Target: Arginyl-tRNA synthetase from a Flavobacteriaceae bacterium, possibly one domain of it: MLRNVSYKNDSTKNEIDGLIGNSYSFIEKIKKGGVGSGKLLITKANKEIENLLILDQNTNNCNIELRAKGIIIYFRSLLETYGLAIPYYKLVVFKVTENEYTFNIDSKFLKIKVKSENDHSFIRKIMEEKAKNTENYIP
Starting design, an antibody Fv with heavy and light chains: VH: DVKLQESGGGSVKLGGSLKLSCVVSGFTFSSNAMSWVRQTPEKRLELVAVIRGDGSITYYPDNVKGRFTISRDNAENTLYLQMSSLKSEDTALYYCARYKGGYGAIDYWGQGTSVTVSS VL: DIQLTQSPASLAVSLGQRATISCRASQSLTEGRKKYLHWYQHKPGQPPKLLIKYASTLVSGVPARFSGSGSGTDFTLNIHPVEEEDTATYYCQHLYYYSFTFGGGTKLEIK

The predicted pose of the binder on its target:
């Protein structure tokens, strides 16, 4: 689910929270050792997302936030912020090269270049949370 | 002053190829997305192609996709359009166009270079 | 694909009067707080010139007699008072997401 999240919108917030869970509380964030990635470089995406990035003159960075039922990937386009919400049961992650990963949901994807071992560790943390969520999934 | 100067237009036969160039000055070229826009003989304006400032992303409408390639050389301040498999509907005045950073609108256009596709 | 329909196709206006040019979209052009519609002026023998961005924001150096308005699917360019130098074809343009479209143009002539 791709949404413009630049502005307060209760309908958009409810859709995202319903799909991937609420934002973690400050205490929960501390217990999890942080729930946000650093800046990650977008190197390729599906055409829908690339069209948002094609006119922007800034570096194509994104950051990933953990939620209880999925992740949200934030990026900017022309001074606005977009979020790609991915529930864990639809999330597919591939390591493409030593420092590149794809994050996939249905026909949408982001190819992301990481800069440090902390970035790799955060992606492993995502996969651990996905595994916990899959174990507890009840149809 | 921002300057966009197209060149490379001319007459070409159906199925032929042509490469357009646009030399730019007066701004940091690599910072701006660029496009080719054409004006048909009927005076319609049509997007032909778009390229991101760093060249990493391109876009083509369906009617030119697979036949046209937009590229840029940021070291030489030059935008290109390689056209192949040319059709009569490709006859137009071709403009080099700059997108304004932060807005997503075209703020500067060149004078255009004319392409005529004949049988 | 979003289609833009301009009306009228041509318009003849007396010097000093108001010219009103309409652009209608097949879908809403509002995303977030922005209205993704722009207006261009194209005089014969000159390159096109951006007049108005985001439906209503006048570009620096454009005379104040130009104004834009509208929301959703219906947008308007107004020129008041019309001057001789305003003889041109005017285009609306939508640029967002998957849509890179121009309207068919409106030719303005001074009586």
């Amino acid at each position: 689910m791709l949404r413009n999240v630049s502005y307060k919108n209760d309908s958009t917030k409810n859709e995202i929270d319903g799909l991937i869970g609420n934002s973690y509380s400050f205490i929960e964030k501390i217990k999890k050792g942080g729930v946000g990635s650093g800046k990650l470089l977008i190197t390729k995406a599906n055409k829908e997302i690339e069209n948002l990035l094609i006119l922007d003159q800034n570096t194509n960075n994104c950051n990933i936030e953990l939620r209880a039922k999925g992740i949200i990937i934030y990026f900017r386009s022309l001074l606005e912020t977009y979020g790609l919400a991915i529930p864990y049961y639809k999330l597919v992650v591939f390591k493409v090269t030593e420092n590149e990963y794809t994050f996939n949901i249905d026909s949408k994807f982001l190819k992301i270049k990481v800069k440090s071992e902390n970035d790799h560790s955060f992606i492993r943390k995502i996969m651990e949370e996905k595994a916990k969520n899959t174990e507890n999934y009840i149809p | 002053d921002v300057k966009l100067q197209e060149s490379g237009g001319g007459s070409v036969k159906l199925g032929g190829s042509l490469k357009l160039s646009c030399v730019v000055s007066g701004f940091t070229f690599s910072s701006n997305a660029m496009s080719w826009v054409r004006q048909t003989p009927e005076k319609r304006l049509e997007l032909v192609a778009v390229i991101r400032g760093d060249g990493s992303i391109t876009y083509y409408p369906d009617n030119v996709k697979g036949r046209f390639t937009i590229s840029r050389d940021n070291a030489e301040n030059t935008l290109y359009l390689q056209m192949s498999s040319l059709k009569s509907e490709d006859t137009a005045l071709y403009y080099c166009a700059r997108y304004k950073g932060g807005y997503g609108a075209i703020d500067y256009w060149g004078q255009g270079t004319s392409v005529t596709v004949s049988s | 694909d979003i289609q833009l329909t301009q009306s009228p196709a041509s318009l003849a206006v007396s010097l000093g009067q108001r010219a009103t040019i309409s652009c209608r979209a097949s879908q809403s052009l509002t995303e977030g707080r922005k209205k993704y519609l722009h207006w261009y002026q194209h005089k014969p023998g000159q390159p096109p010139k951006l007049l108005i961005k985001y439906a209503s924001t006048l570009v620096s150096g454009v005379p104040a007699r130009f104004s834009g308005s509208g929301s959703g699917t219906d947008f308007t360019l107004n020129i008041h008072p019309v001057e001789e130098e305003d003889t041109a074809t005017y285009y609306c343009q939508h640029l967002y997401y998957y849509s890179f479209t121009f309207g068919g143009g409106t030719k303005l002539e001074i009586k």

Every structure and every verdict on binding here is computed, a prediction from a modelled interface and not a measurement. Residues are numbered straight along each chain.

Is the light E31D variant worth synthesizing if the goal is tighter binding? E31 sits in CDR-L1 of the starting design, which is the first template, and has no steady contact with the target.

Prediction: Yes, likely worth it; binding improves, and D31 joins the template. The new side chain just grazes target N4 and Y82. Aspartate keeps the negative charge on a shorter side chain, but contacts this slight don't really explain the gain.

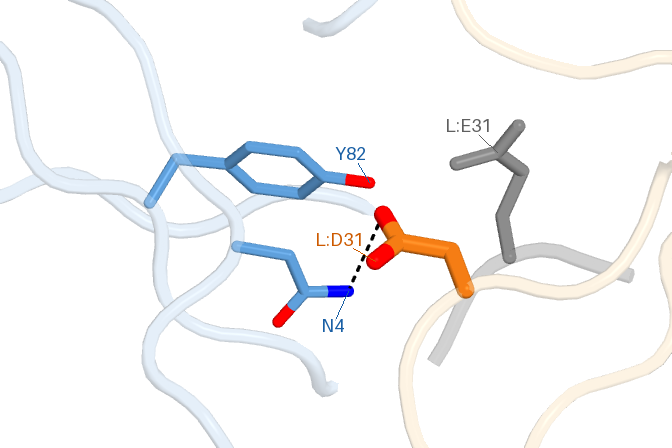
Light E31D beside target N4 and Y82, with the old side chain in gray, the new one in orange and the target's residues in blue. Dashes in these pictures mark polar contacts in a single prediction; the text counts only contacts that most of the models share.

Do heavy S31Y and heavy G104V, made together, damage binding to the target? In the template, S31 in CDR-H1 makes a hydrogen bond from its backbone to target Q57. G104, in CDR-H3, lightly touches target L55 and L78.

Prediction: They do; binding suffers badly, and the template stays as it was. The model can't place this variant with confidence, so no new contacts can be read for either residue. Both edits add bulk where a small residue sat, and crowding is a likely reason, though the pair doesn't show which edit matters more.

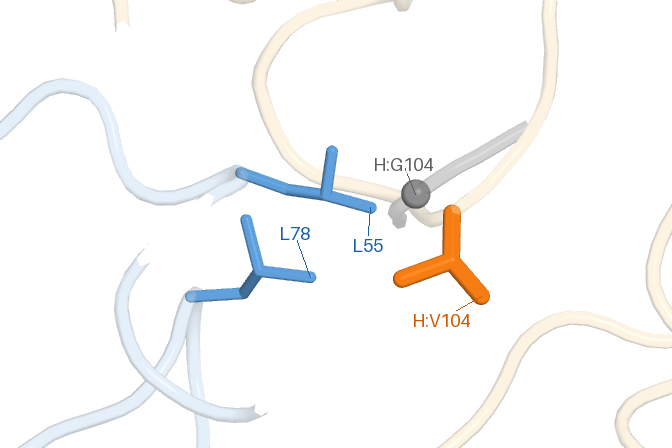
Close-up of heavy G104V with target L55 and L78.

Would a design with light D31A and light F100Y be preferred over the template for engaging the target? D31 grazes target N4 and Y82. F100, in CDR-L3, packs against target N51, I54 and L55.

Prediction: No, the template binds better, by a plain margin, and it is kept. A31 has no steady contact, and Y100 only skims N51 and I54, with L55 lost. Tyrosine's added hydroxyl probably suits this largely greasy spot less well than phenylalanine, but the loss of the aspartate may contribute too.

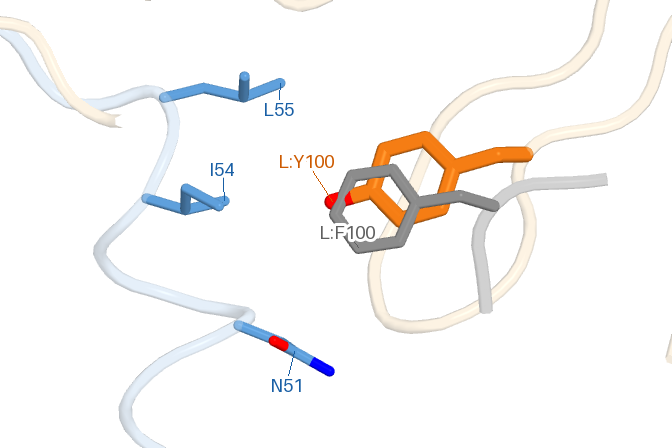
Close-up of light F100Y with target N51, I54 and L55.

Does predicted binding survive heavy I57F and heavy G101A intact? I57 in CDR-H2 packs on target E50, L53 and I54. G101 in CDR-H3 lightly touches target Q57.

Prediction: Yes, intact, but with no real gain, so the template is unchanged. F57 keeps all three of its neighbors and adds target T43, while A101 still only brushes Q57. Elsewhere, the backbone hydrogen bond from heavy S31 to Q57 disappears. The larger greasy surface of phenylalanine may offset that loss.

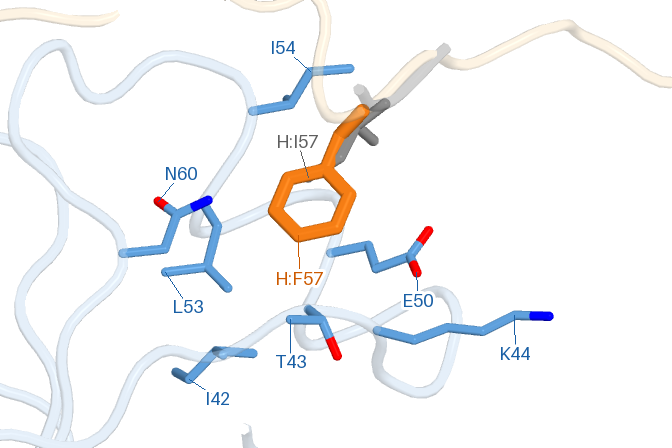
Close-up of heavy I57F with target residues including T43, E50, L53 and I54.

Is the heavy R52L variant worth synthesizing if the goal is tighter binding? R52 is a busy CDR-H2 residue. Its side chain hydrogen-bonds to the backbone of target L53, D56 and N58, bonds to N60 as well, and packs on I54.

Prediction: No, it probably binds far worse, and the template keeps its arginine. No trustworthy pose emerges for L52. With a single edit, the loss can be laid to this position: leucine is greasy enough to pack on I54, but its side chain can't form hydrogen bonds, which likely leaves the polar partners unanswered.

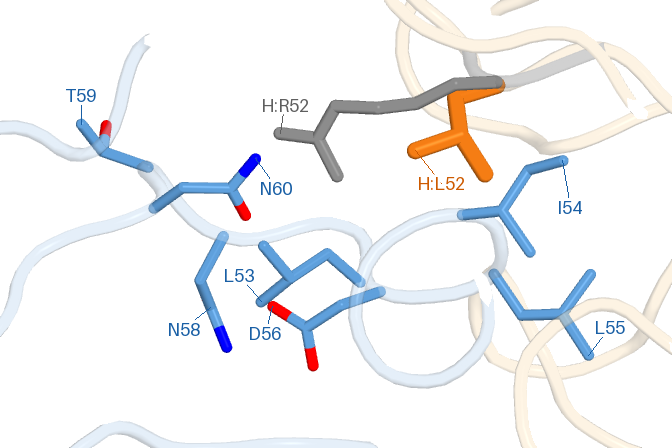
Heavy R52L laid onto the earlier design's pose, near target L53, I54, D56, N58 and N60.

Does heavy Y99S damage binding to the target? Y99 lies in CDR-H3, where its side chain packs on target L55.

Prediction: It does; binding suffers heavily, and the template is retained. The modelled interface is too uncertain to give S99 any contacts. This edit also stands alone, so the position itself matters. Serine is small and polar, and it probably can't replace the broad aromatic surface that tyrosine lays against a leucine.

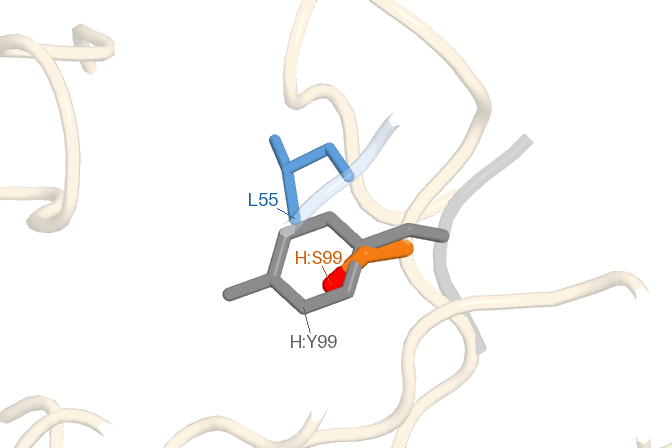
Heavy Y99S laid onto the earlier design's pose, near target L55.

Would a design with heavy R52S and heavy Y59I be preferred over the template? R52 has the hydrogen bonds and the I54 packing already described. Y59, also in CDR-H2, packs on target K47.

Prediction: No, the template binds far better and remains in place. Neither S52 nor I59 can be placed reliably. Serine can form hydrogen bonds, but it is much shorter than arginine and uncharged, so it likely can't serve so many partners. How much the change at Y59 adds to the damage is unclear.

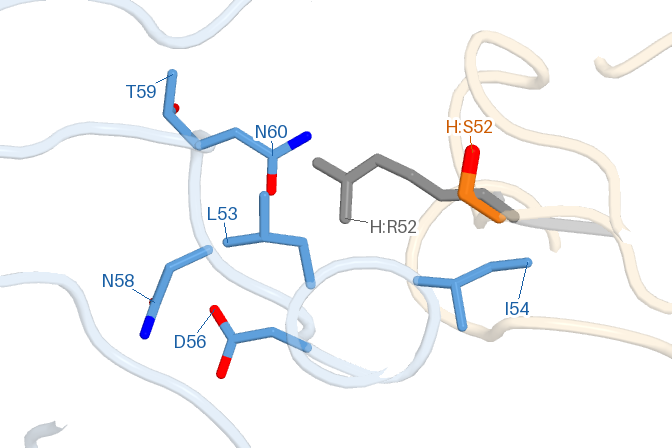
Close-up of heavy R52S with target L53, I54, D56, N58, T59 and N60.

Does predicted binding survive light Y97S and light Y98T intact? Both residues are in CDR-L3. Y97 hydrogen-bonds through its side chain to the backbone of target L2 and packs on L2, E48 and L52. Y98 packs on E48.

Prediction: Yes, and it improves, so S97 and T98 enter the template. S97 now makes a backbone hydrogen bond to target N51. T98 makes backbone bonds to K47 and N51 and still packs on E48. In CDR-L1, D31 gains packing on R3 and a side-chain bond to the backbone of N4, while Y36 trades its hydrogen bond to E80 for one to N4. Smaller side chains may let the loop's own backbone engage the target, but the two edits can't be credited separately.

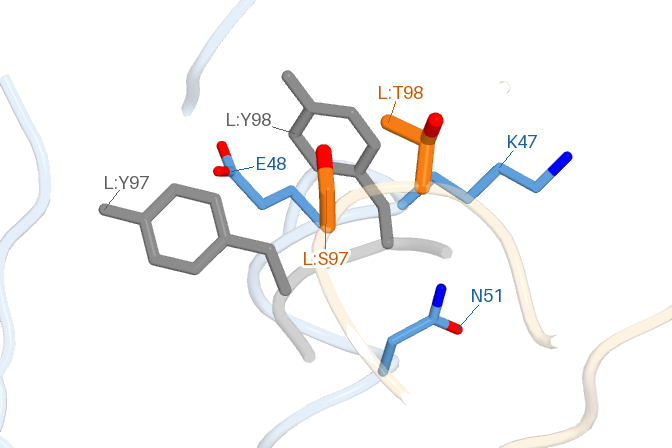
Light Y97S and Y98T near target K47, E48 and N51, with the old binder laid onto the new pose.

Is a design with light S97G and light T98V worth synthesizing if the goal is tighter binding? S97 bonds to target N51 through its backbone. T98 has its backbone bonds to K47 and N51 and its packing on E48.

Prediction: No, it probably binds worse, and the template holds. G97 keeps the bond to N51. V98 keeps N51 and E48 but loses the bond to K47, though the backbone of heavy T58 picks one up. Light D31 loses both its packing on R3 and its bond to N4. Losing an acid's contact with a basic arginine may be part of the cost.

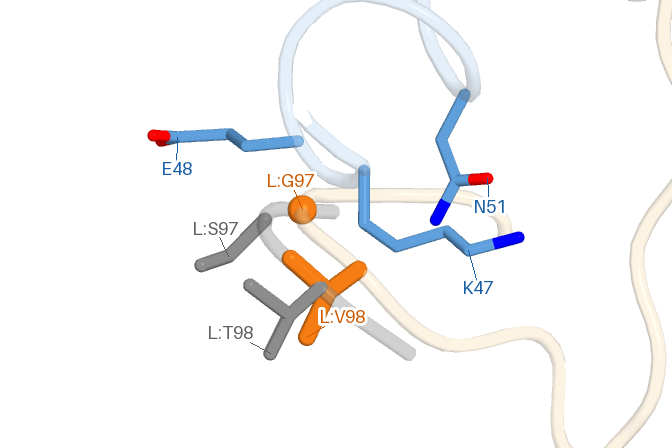
Close-up of light S97G and T98V with target K47, E48 and N51.

Do light K34R and light T98E, made together, damage binding to the target? K34 in CDR-L1 packs on target E80 and forms a salt bridge with it. T98 still has the contacts it brought to the template.

Prediction: They don't; binding improves, and both R34 and E98 are carried forward. R34 keeps the packing and the salt bridge with E80. E98 packs on K47 as well as E48 and keeps its backbone bond to N51, while the backbone bond to K47 goes. Glutamate's negative charge beside a lysine is a plausible benefit, but the gain belongs to the pair.

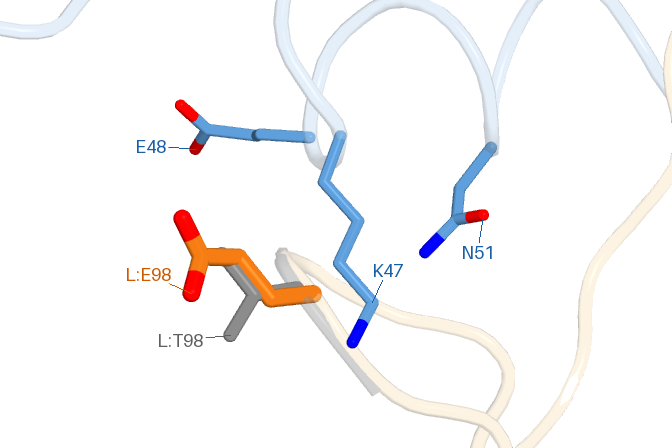
Close-up of light T98E with target K47, E48 and N51.

Would a design with heavy S31T and heavy Y99L be preferred over the template for engaging the target? S31 now only grazes target Q57, and Y99 packs on L55.

Prediction: No, the template binds far better and is kept. The model offers no dependable contacts for T31 or L99. Leucine is greasy but not aromatic, so it may cover L55 less fully than tyrosine does. The change at S31 could also play a part.

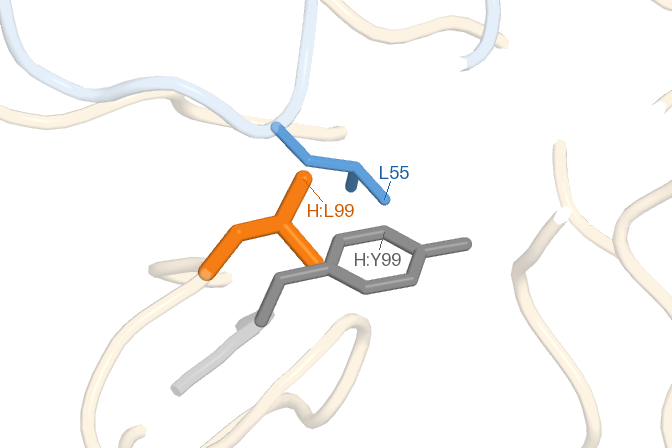
Close-up of heavy Y99L with target L55.

Does predicted binding survive heavy D54L and heavy Y103N intact? D54 in CDR-H2 lightly touches target Q57, and Y103 in CDR-H3 lightly touches target L78.

Prediction: No, it weakens severely, and the template is unchanged. The pose is too doubtful to show what L54 and N103 do. The old contacts are slight, so they don't explain so large a drop, and the pair leaves open which edit is responsible.

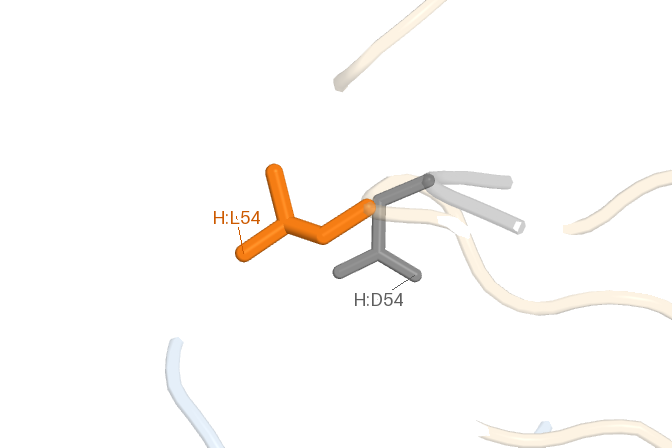
Close-up of heavy D54L, where no target residue is close enough to be drawn.

Is a design with heavy I57V and light F100T worth synthesizing if the goal is tighter binding? I57 packs on target E50, L53 and I54, and F100 packs on N51 and I54.

Prediction: No, it probably binds far worse, so the template stays. V57 and T100 have no confidently modelled contacts. Both edits shrink a side chain that packs on I54, and the lost greasy surface is a reasonable explanation, though the share owed to each is unknown.

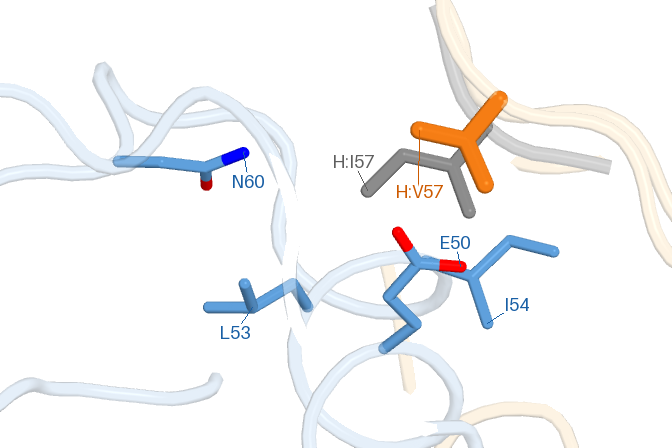
Heavy I57V laid onto the earlier design's pose, near target E50, L53, I54 and N60.

Do heavy S31D and light S97I, made together, damage binding to the target? S31 grazes target Q57, while S97 holds its backbone hydrogen bond to N51.

Prediction: They do; binding suffers greatly, and the template is retained. Neither new residue can be placed with any certainty. One edit adds a charge and the other greasy bulk, but the contacts don't show which change does the harm.

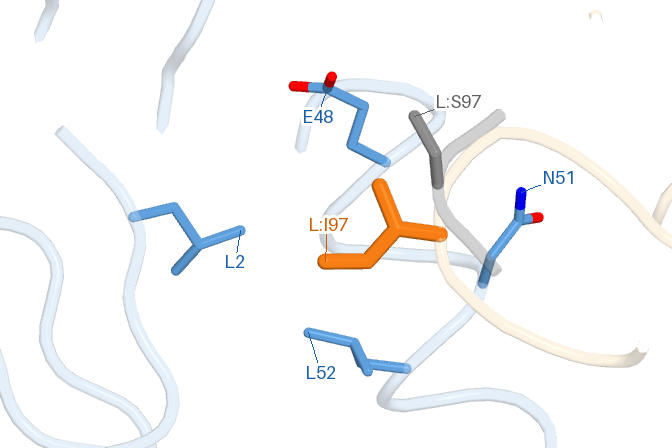
Close-up of light S97I with target L2, E48, N51 and L52.

Would the heavy V50H variant be preferred over the template? V50, in CDR-H2, packs on target I54.

Prediction: No, the template binds far better. H50 gets no reliable placement. As the only edit, it ties the loss to this position. Histidine is larger and more polar than valine, which likely makes it a poor match for an isoleucine.

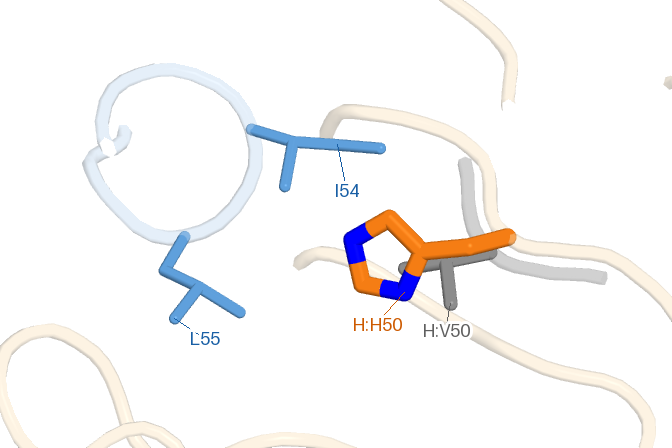
Heavy V50H laid onto the earlier design's pose, near target I54 and L55.

The best design is therefore the template with light D31, R34, S97 and E98, predicted to bind far better than the starting design: VH: DVKLQESGGGSVKLGGSLKLSCVVSGFTFSSNAMSWVRQTPEKRLELVAVIRGDGSITYYPDNVKGRFTISRDNAENTLYLQMSSLKSEDTALYYCARYKGGYGAIDYWGQGTSVTVSS VL: DIQLTQSPASLAVSLGQRATISCRASQSLTDGRRKYLHWYQHKPGQPPKLLIKYASTLVSGVPARFSGSGSGTDFTLNIHPVEEEDTATYYCQHLYSESFTFGGGTKLEIK

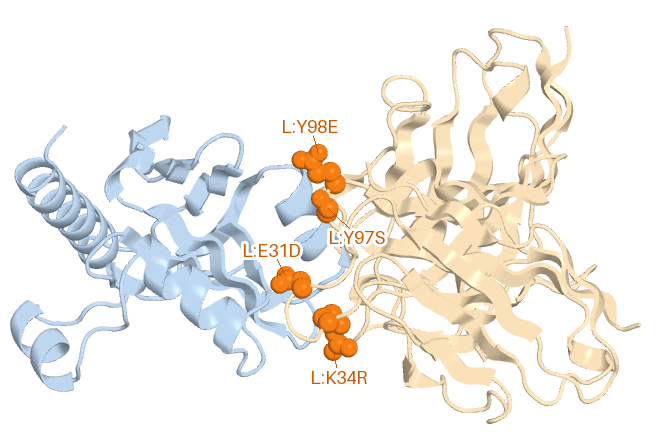
The whole final complex, with the target in pale blue, the binder in pale orange and the side chains that differ from the start as orange spheres.

What does this target want from a binder? The predictions favor a greasy heavy-chain center on target I54 and L55. V50 should stay small and nonpolar, and Y99 should stay aromatic, since serine alone fails there and leucine fails alongside another edit. R52 needs to remain a long side chain rich in hydrogen bonds, reaching the backbone of L53, D56 and N58 as well as N60. At I57, phenylalanine is tolerated in a pair, while valine appears only in a failing one.

On the light chain, F100 looks best left as phenylalanine, though both of its replacements were tested with partners. Acids seem to suit positions 31 and 98, near target R3 and K47, and a basic residue at 34 pairs with E80. At 97, small serine is favored, with its backbone bonding to N51.

The predictions also advise against disturbing heavy S31: tyrosine, threonine and aspartate all appear in designs that fall far behind, though never alone. Extra bulk at heavy G104 and changes at D54, Y59 or Y103 carry similar, unresolved risk.